# Side-chain changes in a minibinder against a Frankia RelE family toxin

The target is a RelE family toxin from a type II toxin-antitoxin system of an unclassified Frankia.

Target sequence: MKYTFRWRERAVRQLRAIPQPTALALLRALSLLGDDPRRPGSQVKKLAGHEDRYRLRVGDHRLLYEMDDGVLVVLAVGVGHRREVYCGM

Starting binder sequence: PESEKKQQKKSIKEIKKIAEENKKNPNVLRSIYYLAKLFFKIYADDEGVKKEFKKAIKEIKKMLKKAQ

Here is the predicted structure of the unmutated complex.
């Protein structure tokens, strides 16, 4: 399945606020999921209480994203340290 | 300024390396293409860095076309 990637403005601001090497590591991990952004594993977990929302873990940082199969989009909705990223959920 | 420019150029190198390592997987390359465009949008302020990002993005798009 062929997904495009989009970013909420808030998530872009959050990504810019973390160190650039950390941001690259998160985005690299997301890219390497390829055509299976729902892939179960130690790095990816489906979040309860949300329709089709996932977290991708790299070190102490998380990338939150939602899947929209109607328009074939992976939407990044949050980026941050594991202690902070869920506070606006 | 000069350390930010150096870090941005390093990120361009890393993005190109990741793309080359995955040149036979069009879905990963597509993700890397969007990664490169996002990094350009967020970090590229210097005109020289912008040029390098644009060139890298064009190269990745060619790899993606070839892999499909």
């Amino acid at each position: 399945m062929k997904y495009t990637f989009r970013w909420r403005e808030r998530a872009v601001r959050q990504l810019r606020a973390i160190p650039q090497p950390t941001a690259l590591a998160l985005l690299r991990a997301l890219s390497l999921l390829g055509d299976d952004p729902r892939r179960p594993g130690s790095q990816v977990k489906k979040l309860a209480g949300h329709e089709d929302r996932y977290r991708l873990r790299v070190g102490d940082h998380r990338l939150l994203y939602e899947m929209d199969d109607g328009v074939l989009v992976v939407l990044a909705v949050g980026v941050g340290h594991r202690r902070e990223v869920y506070c606006g959920m | 300024p000069e350390s930010e420019k150096k870090q941005q150029k390093k990120s361009i190198k890393e993005i190109k390396k990741i793309a080359e390592e995955n040149k036979k997987n069009p879905n990963v390359l597509r993700s890397i293409y969007y990664l490169a465009k996002l990094f350009f949008k967020i970090y590229a302020d210097d005109e020289g860095v912008k040029k390098e990002f644009k060139k890298a993005i064009k190269e990745i798009k060619k790899m993606l076309k070839k892999a499909q």

All structures and binding outcomes described here are computed predictions, and none has been measured.

Design 1. Phe39His changes a ring on the binder's second helix that rests against target Gln20, Ala23, Leu24 and Leu27. The design ranks far below the starting binder, which remains the baseline. The prediction finds no reliable placement for it, probably because the smaller, polar histidine is a poor match for this mostly nonpolar patch.

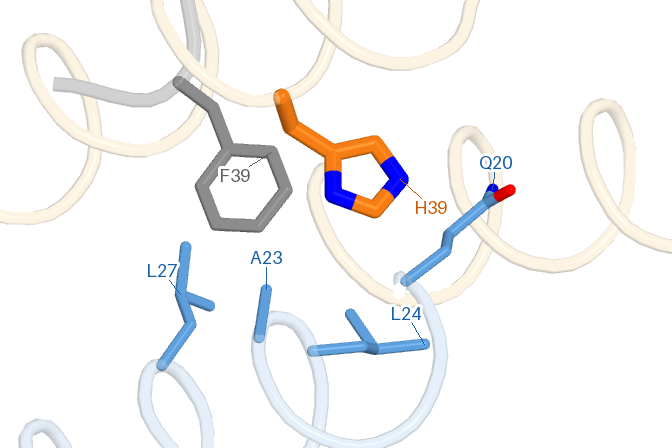
Phe39His beside target Gln20, Ala23, Leu24 and Leu27, with the old side chain in gray, the new one in orange and target residues in blue. The close-ups each come from a single predicted structure, whose polar contacts are dashed; the text goes by what most predictions agree on, which may be fewer bonds.

Design 2. Phe39Ile puts a branched aliphatic side chain on the same patch. It comes out behind in the prediction. The binder shifts, and Ile39 reaches only target Ala23, which suggests that hydrophobicity alone cannot replace the ring's breadth.

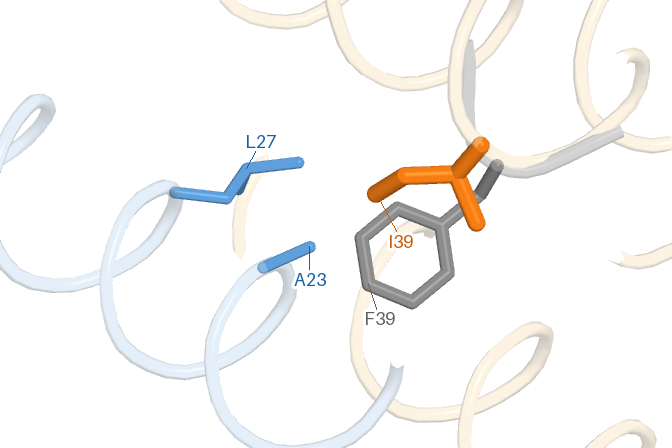
Phe39Ile near target Ala23 and Leu27, with the old binder laid onto the new pose.

Design 3. Gln8His + Ile18Leu + Val28Ile changes a glutamine that grazes target Gln20, an isoleucine against target Arg28 and a valine against target Leu32. The design ranks higher and becomes the baseline. His8 hydrogen-bonds to target Gln20, Leu18 spans target Arg28 and Leu32, and Ile28 only brushes target Ser31, Leu32 and Gly34. The hydrogen bond and wider packing may help, but their effects cannot be separated.

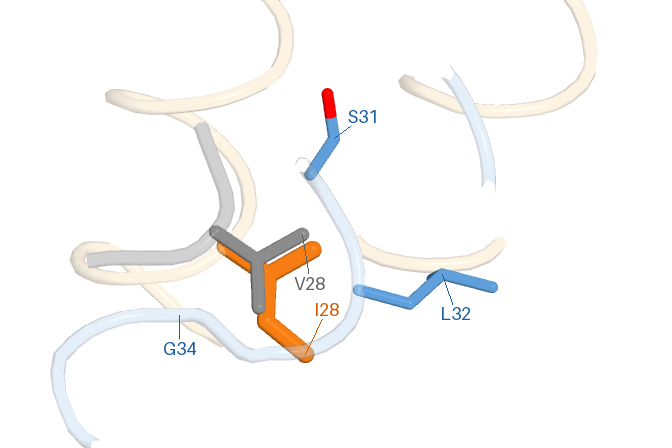
Val28Ile beside target Ser31, Leu32 and Gly34.

Design 4. Ile42Phe enlarges a second-helix residue lying against target Val12, Leu15 and Arg16. The result is expected to be a much weaker binder. Phe42 retains only target Arg16, the pose moves, and binder Arg30 loses target Lys2. The rigid ring is probably too bulky for this site.

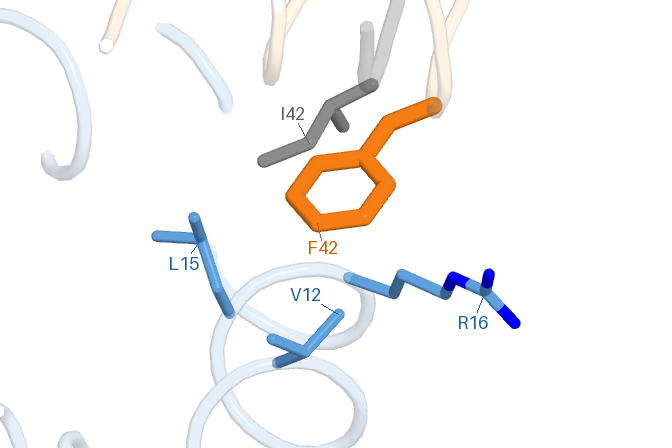
Ile42Phe beside target Val12, Leu15 and Arg16.

Design 5. Arg30Met + Leu35Ser + Tyr43Gln alters second-helix residues touching target Lys2, Leu27 and Gln20, respectively. It ranks far lower. Each replacement keeps that partner, and Ser35 adds a hydrogen bond to target Ser31, but binder Leu38 loses target Leu27 and binder Ile42 loses target Val12. The lost nonpolar packing may outweigh both the new bond and the removal of a positive charge beside target Lys2, though no single change can be blamed.

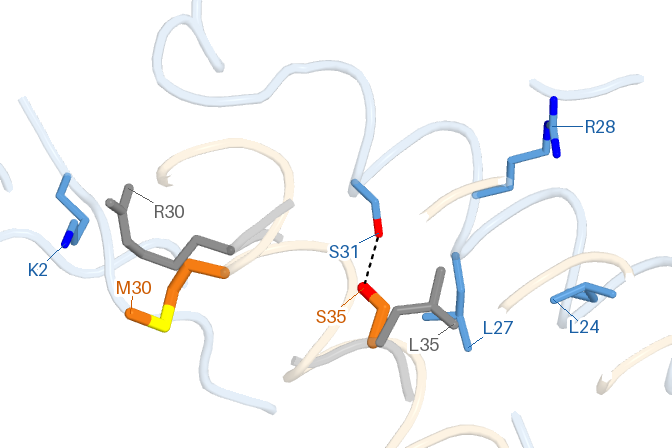
Leu35Ser and Arg30Met with target Lys2, Leu24, Leu27, Arg28 and Ser31.

Design 6. Ile15Glu introduces an acid where the first helix meets target Leu24. The design falls far behind in the prediction. No dependable binding arrangement emerges, plausibly because burying a charge against leucine costs hydration without providing a polar partner.

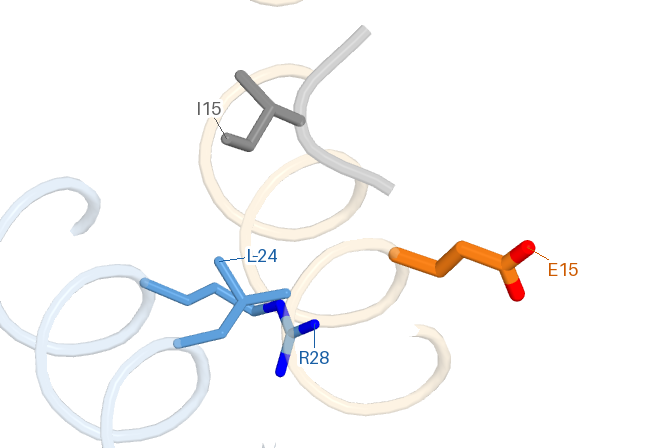
Ile15Glu near target Leu24 and Arg28, with the variant laid onto the earlier design's pose.

Design 7. Leu18Phe places a ring at the first-helix position touching target Arg28 and Leu32. It ranks about level with the baseline, which keeps leucine. Phe18 holds both partners and adds target Ser31, so the site appears to accommodate extra bulk without rewarding it.

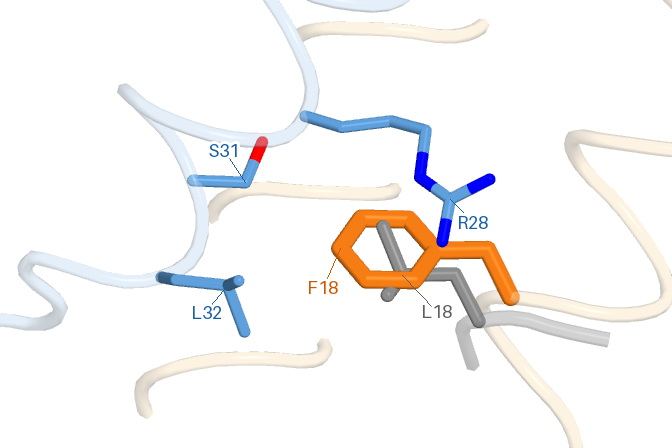
Leu18Phe beside target Arg28, Ser31 and Leu32.

Design 8. Ile32Val shortens a second-helix residue that only skims target Ser31. The design comes out ahead in the prediction and is the new baseline. Val32 remains marginal to the interface, but binder Asn27 now meets target Gly34 and binder Leu35 meets target Leu24. The benefit may be indirect, with the smaller residue letting its neighbors settle closer.

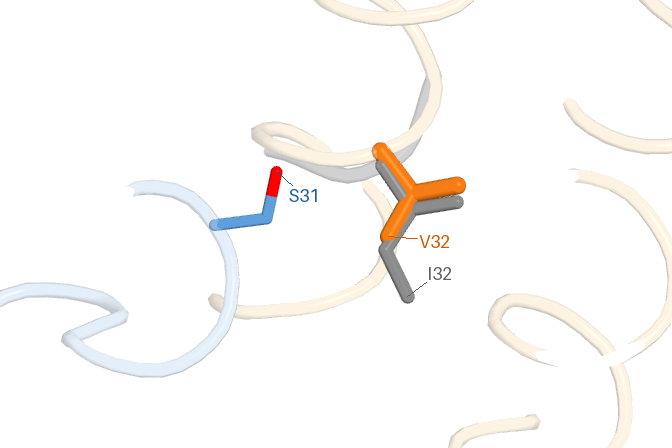
Ile32Val beside target Ser31.

Design 9. Arg30Ser removes a long, positively charged side chain lying along target Lys2. A weaker binder is predicted. Ser30 hardly reaches the lysine, and binder Leu35 loses target Leu24, although the backbone of binder Ile42 gains a hydrogen bond to target Arg16. Arginine's packing seems worth any repulsion between the like charges.

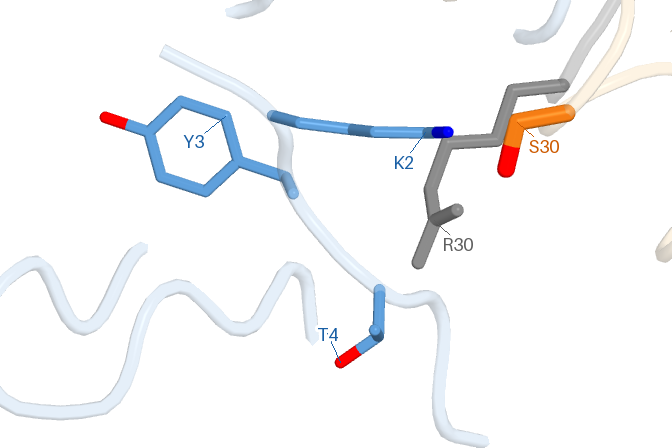
Arg30Ser beside target Lys2, Tyr3 and Thr4.

Design 10. Glu14Asp + Ile15Tyr + Leu38Thr changes the first-helix pair on target Leu24 and a second-helix leucine on target Trp7, Leu15 and Leu27. The design ranks much lower. Asp14 and Tyr15 stay on target Leu24, and Asp14 forms a salt bridge with target Arg28, but Thr38 retains only target Trp7. Reduced nonpolar coverage at binder position 38 or crowding by the tyrosine could be responsible, and the salt bridge does not rescue the combination.

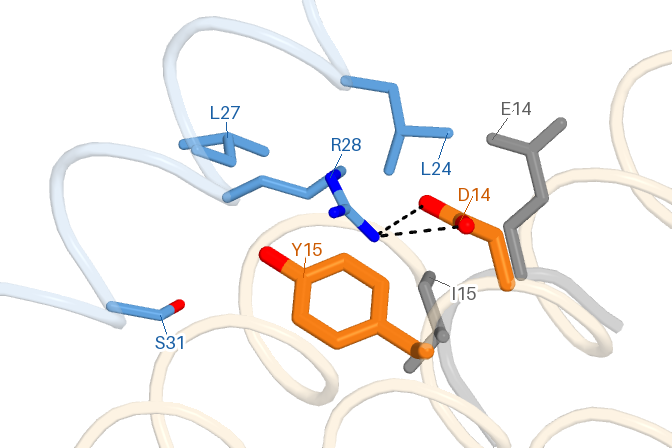
Ile15Tyr and Glu14Asp with target Leu24, Leu27, Arg28 and Ser31.

Design 11. Ser31Ala removes the hydroxyl from a second-helix residue set against target Phe5 and the target's own Ser31. This is expected to be a stronger binder, and it becomes the baseline. Ala31 keeps both partners, while binder Asn27 gains contact with target Tyr3 and a hydrogen bond to the backbone of target Met1. Alanine probably suits the neighboring aromatic ring better, and it also favors helix formation.

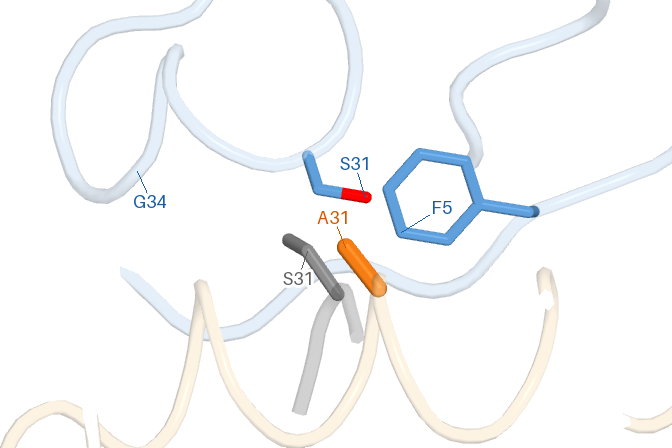
Binder Ser31Ala beside target Phe5, Ser31 and Gly34.

Design 12. Asn27Thr + Arg30Lys + Tyr34Asn changes an asparagine touching target Met1, Tyr3, Gly34 and Asp35, an arginine on target Lys2, and a tyrosine on target Thr4 and Phe5. It comes out behind in the prediction. Thr27 touches target Gly34 and Asp35 without asparagine's hydrogen bonds, and neither Lys30 nor Asn34 holds a lasting contact. Together, the changes likely loosen the hold on the target's N-terminal segment.

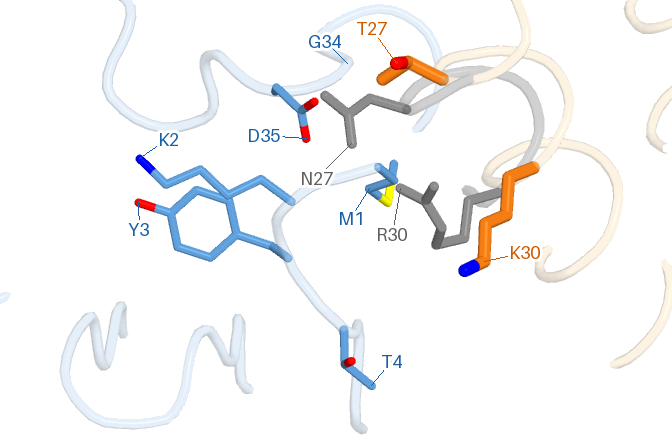
Asn27Thr and Arg30Lys with target Met1, Lys2, Tyr3, Thr4, Gly34 and Asp35.

Design 13. Glu14Gln neutralizes a first-helix residue resting on target Leu24. The ranking is essentially unchanged, and the baseline keeps glutamate. Gln14 makes the same contact, suggesting that the charge matters little here.

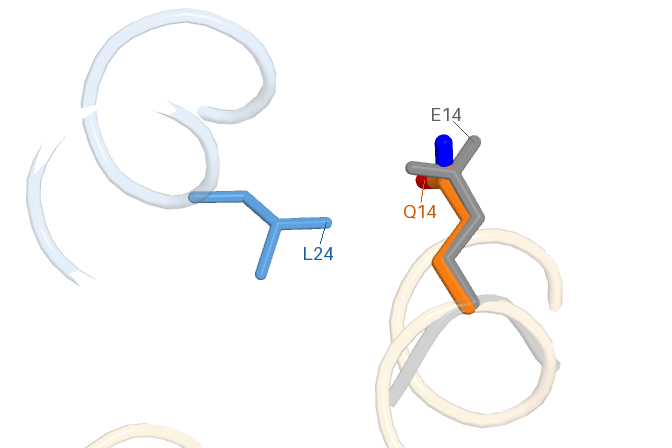
Glu14Gln beside target Leu24.

Design 14. Arg30Trp swaps the arginine alongside target Lys2 for a large aromatic group. The design ranks far lower. Trp30 finds no stable partner, binder Asn27 loses target Tyr3, and binder Leu38 loses target Val12. The stiff ring apparently cannot follow the target surface as flexible arginine does.

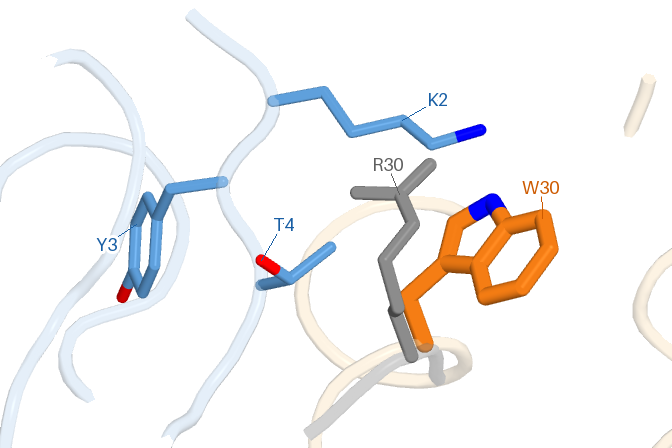
Arg30Trp near target Lys2, Tyr3 and Thr4.

Design 15. Phe39Tyr adds a hydroxyl to the ring covering target Gln20, Ala23, Leu24 and Leu27. Predicted binding is much weaker. Tyr39 hydrogen-bonds to target Gln20 but leaves the nonpolar residues, probably because the hydroxyl cannot be buried among them.

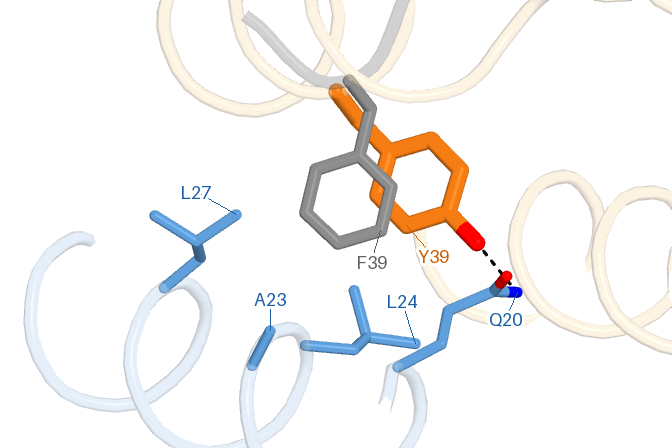
Phe39Tyr beside target Gln20, Ala23, Leu24 and Leu27.

Design 16. Ile42Thr puts a smaller, polar side chain at the position touching target Val12 and Arg16. It comes out far behind in the prediction. Thr42 keeps only target Arg16, as phenylalanine does, which suggests that reaching target Val12 takes a nonpolar side chain of suitable shape.

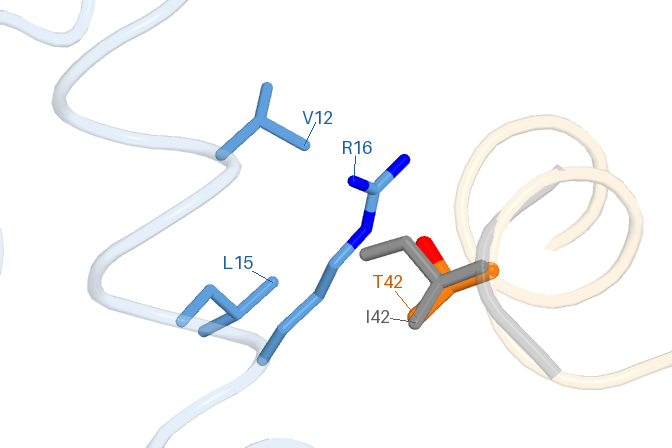
Ile42Thr beside target Val12, Leu15 and Arg16.

Design 17. Leu35Ala trims a second-helix residue in contact with target Leu24 and Leu27. The design ranks higher and replaces the baseline. Ala35 touches only target Leu27, so the contacts do not explain the gain, though relief of crowding is possible. The similarly small serine in design 5 is polar and comes with other changes, either of which could account for the difference.

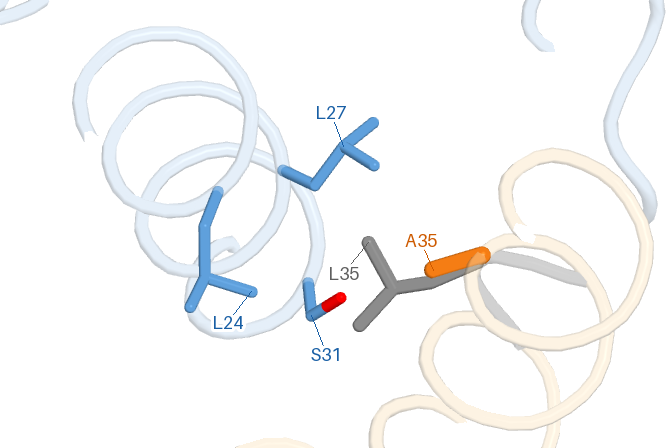
Leu35Ala beside target Leu24, Leu27 and Ser31.

Design 18. Lys62Ser changes a third-helix residue with no lasting target contact. It ranks lower and is not kept. Ser62 also stays off the target, while binder Leu18 loses target Leu32. Local contacts offer no explanation, although serine may make the helix less stable.

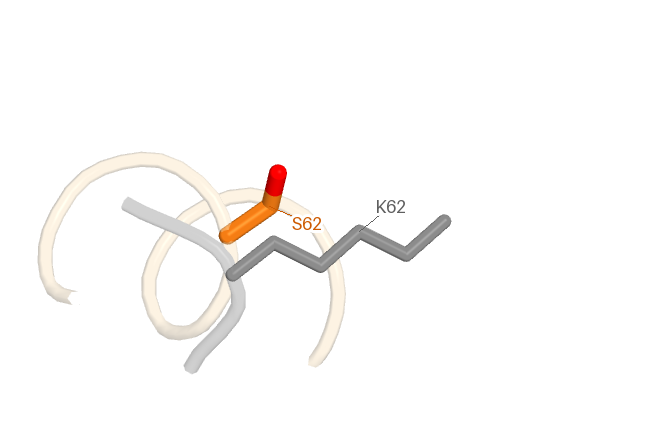
Lys62Ser, with no target residue close enough to be drawn.

The best design overall is design 17, which carries Gln8His + Ile18Leu + Val28Ile + Ser31Ala + Ile32Val + Leu35Ala. It ranks far above the starting binder, and its interface is predicted with confidence.

Final binder sequence: PESEKKQHKKSIKEIKKLAEENKKNPNILRAVYYAAKLFFKIYADDEGVKKEFKKAIKEIKKMLKKAQ

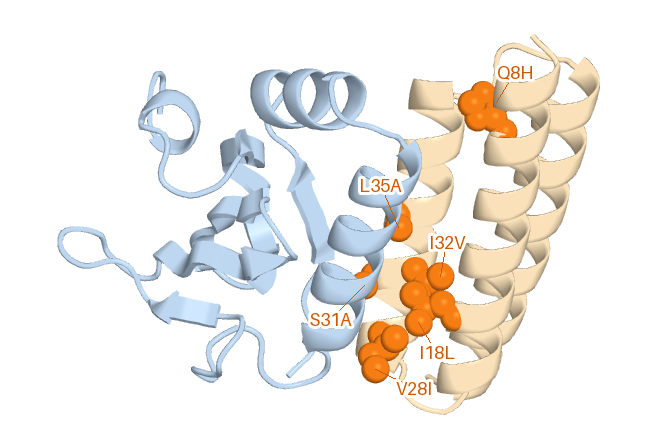
The whole final complex, with the target in pale blue, the binder in pale orange and side chains that differ from the start as orange spheres.

Against this target, the predictions favor a closely fitted, largely nonpolar face on the binder's second helix. Phe39 covers target Ala23, Leu24 and Leu27, Ile42 meets target Val12 and Arg16, and every replacement tried at either position ranks lower. Small nonpolar residues are preferred in the middle of this helix, with alanine at positions 31 and 35 and valine at 32. Binder Arg30 is favored despite the like charge of target Lys2. Binder Asn27 supplies hydrogen bonds, and binder Tyr34 and Leu38 cover target Phe5 and Trp7, although these positions are varied only in combinations.

On the first helix, the predictions favor nonpolar Ile15 against target Leu24, accept leucine or phenylalanine at position 18, and place His8 and Ser11 in hydrogen bonds with target Gln20. They disfavor an acid at binder position 15, polar rings at 39, an aromatic or small polar residue at 42, and serine or tryptophan at 30. In these designs, a new hydrogen bond or salt bridge does not appear to compensate for lost nonpolar packing at binder positions 38, 39 and 42.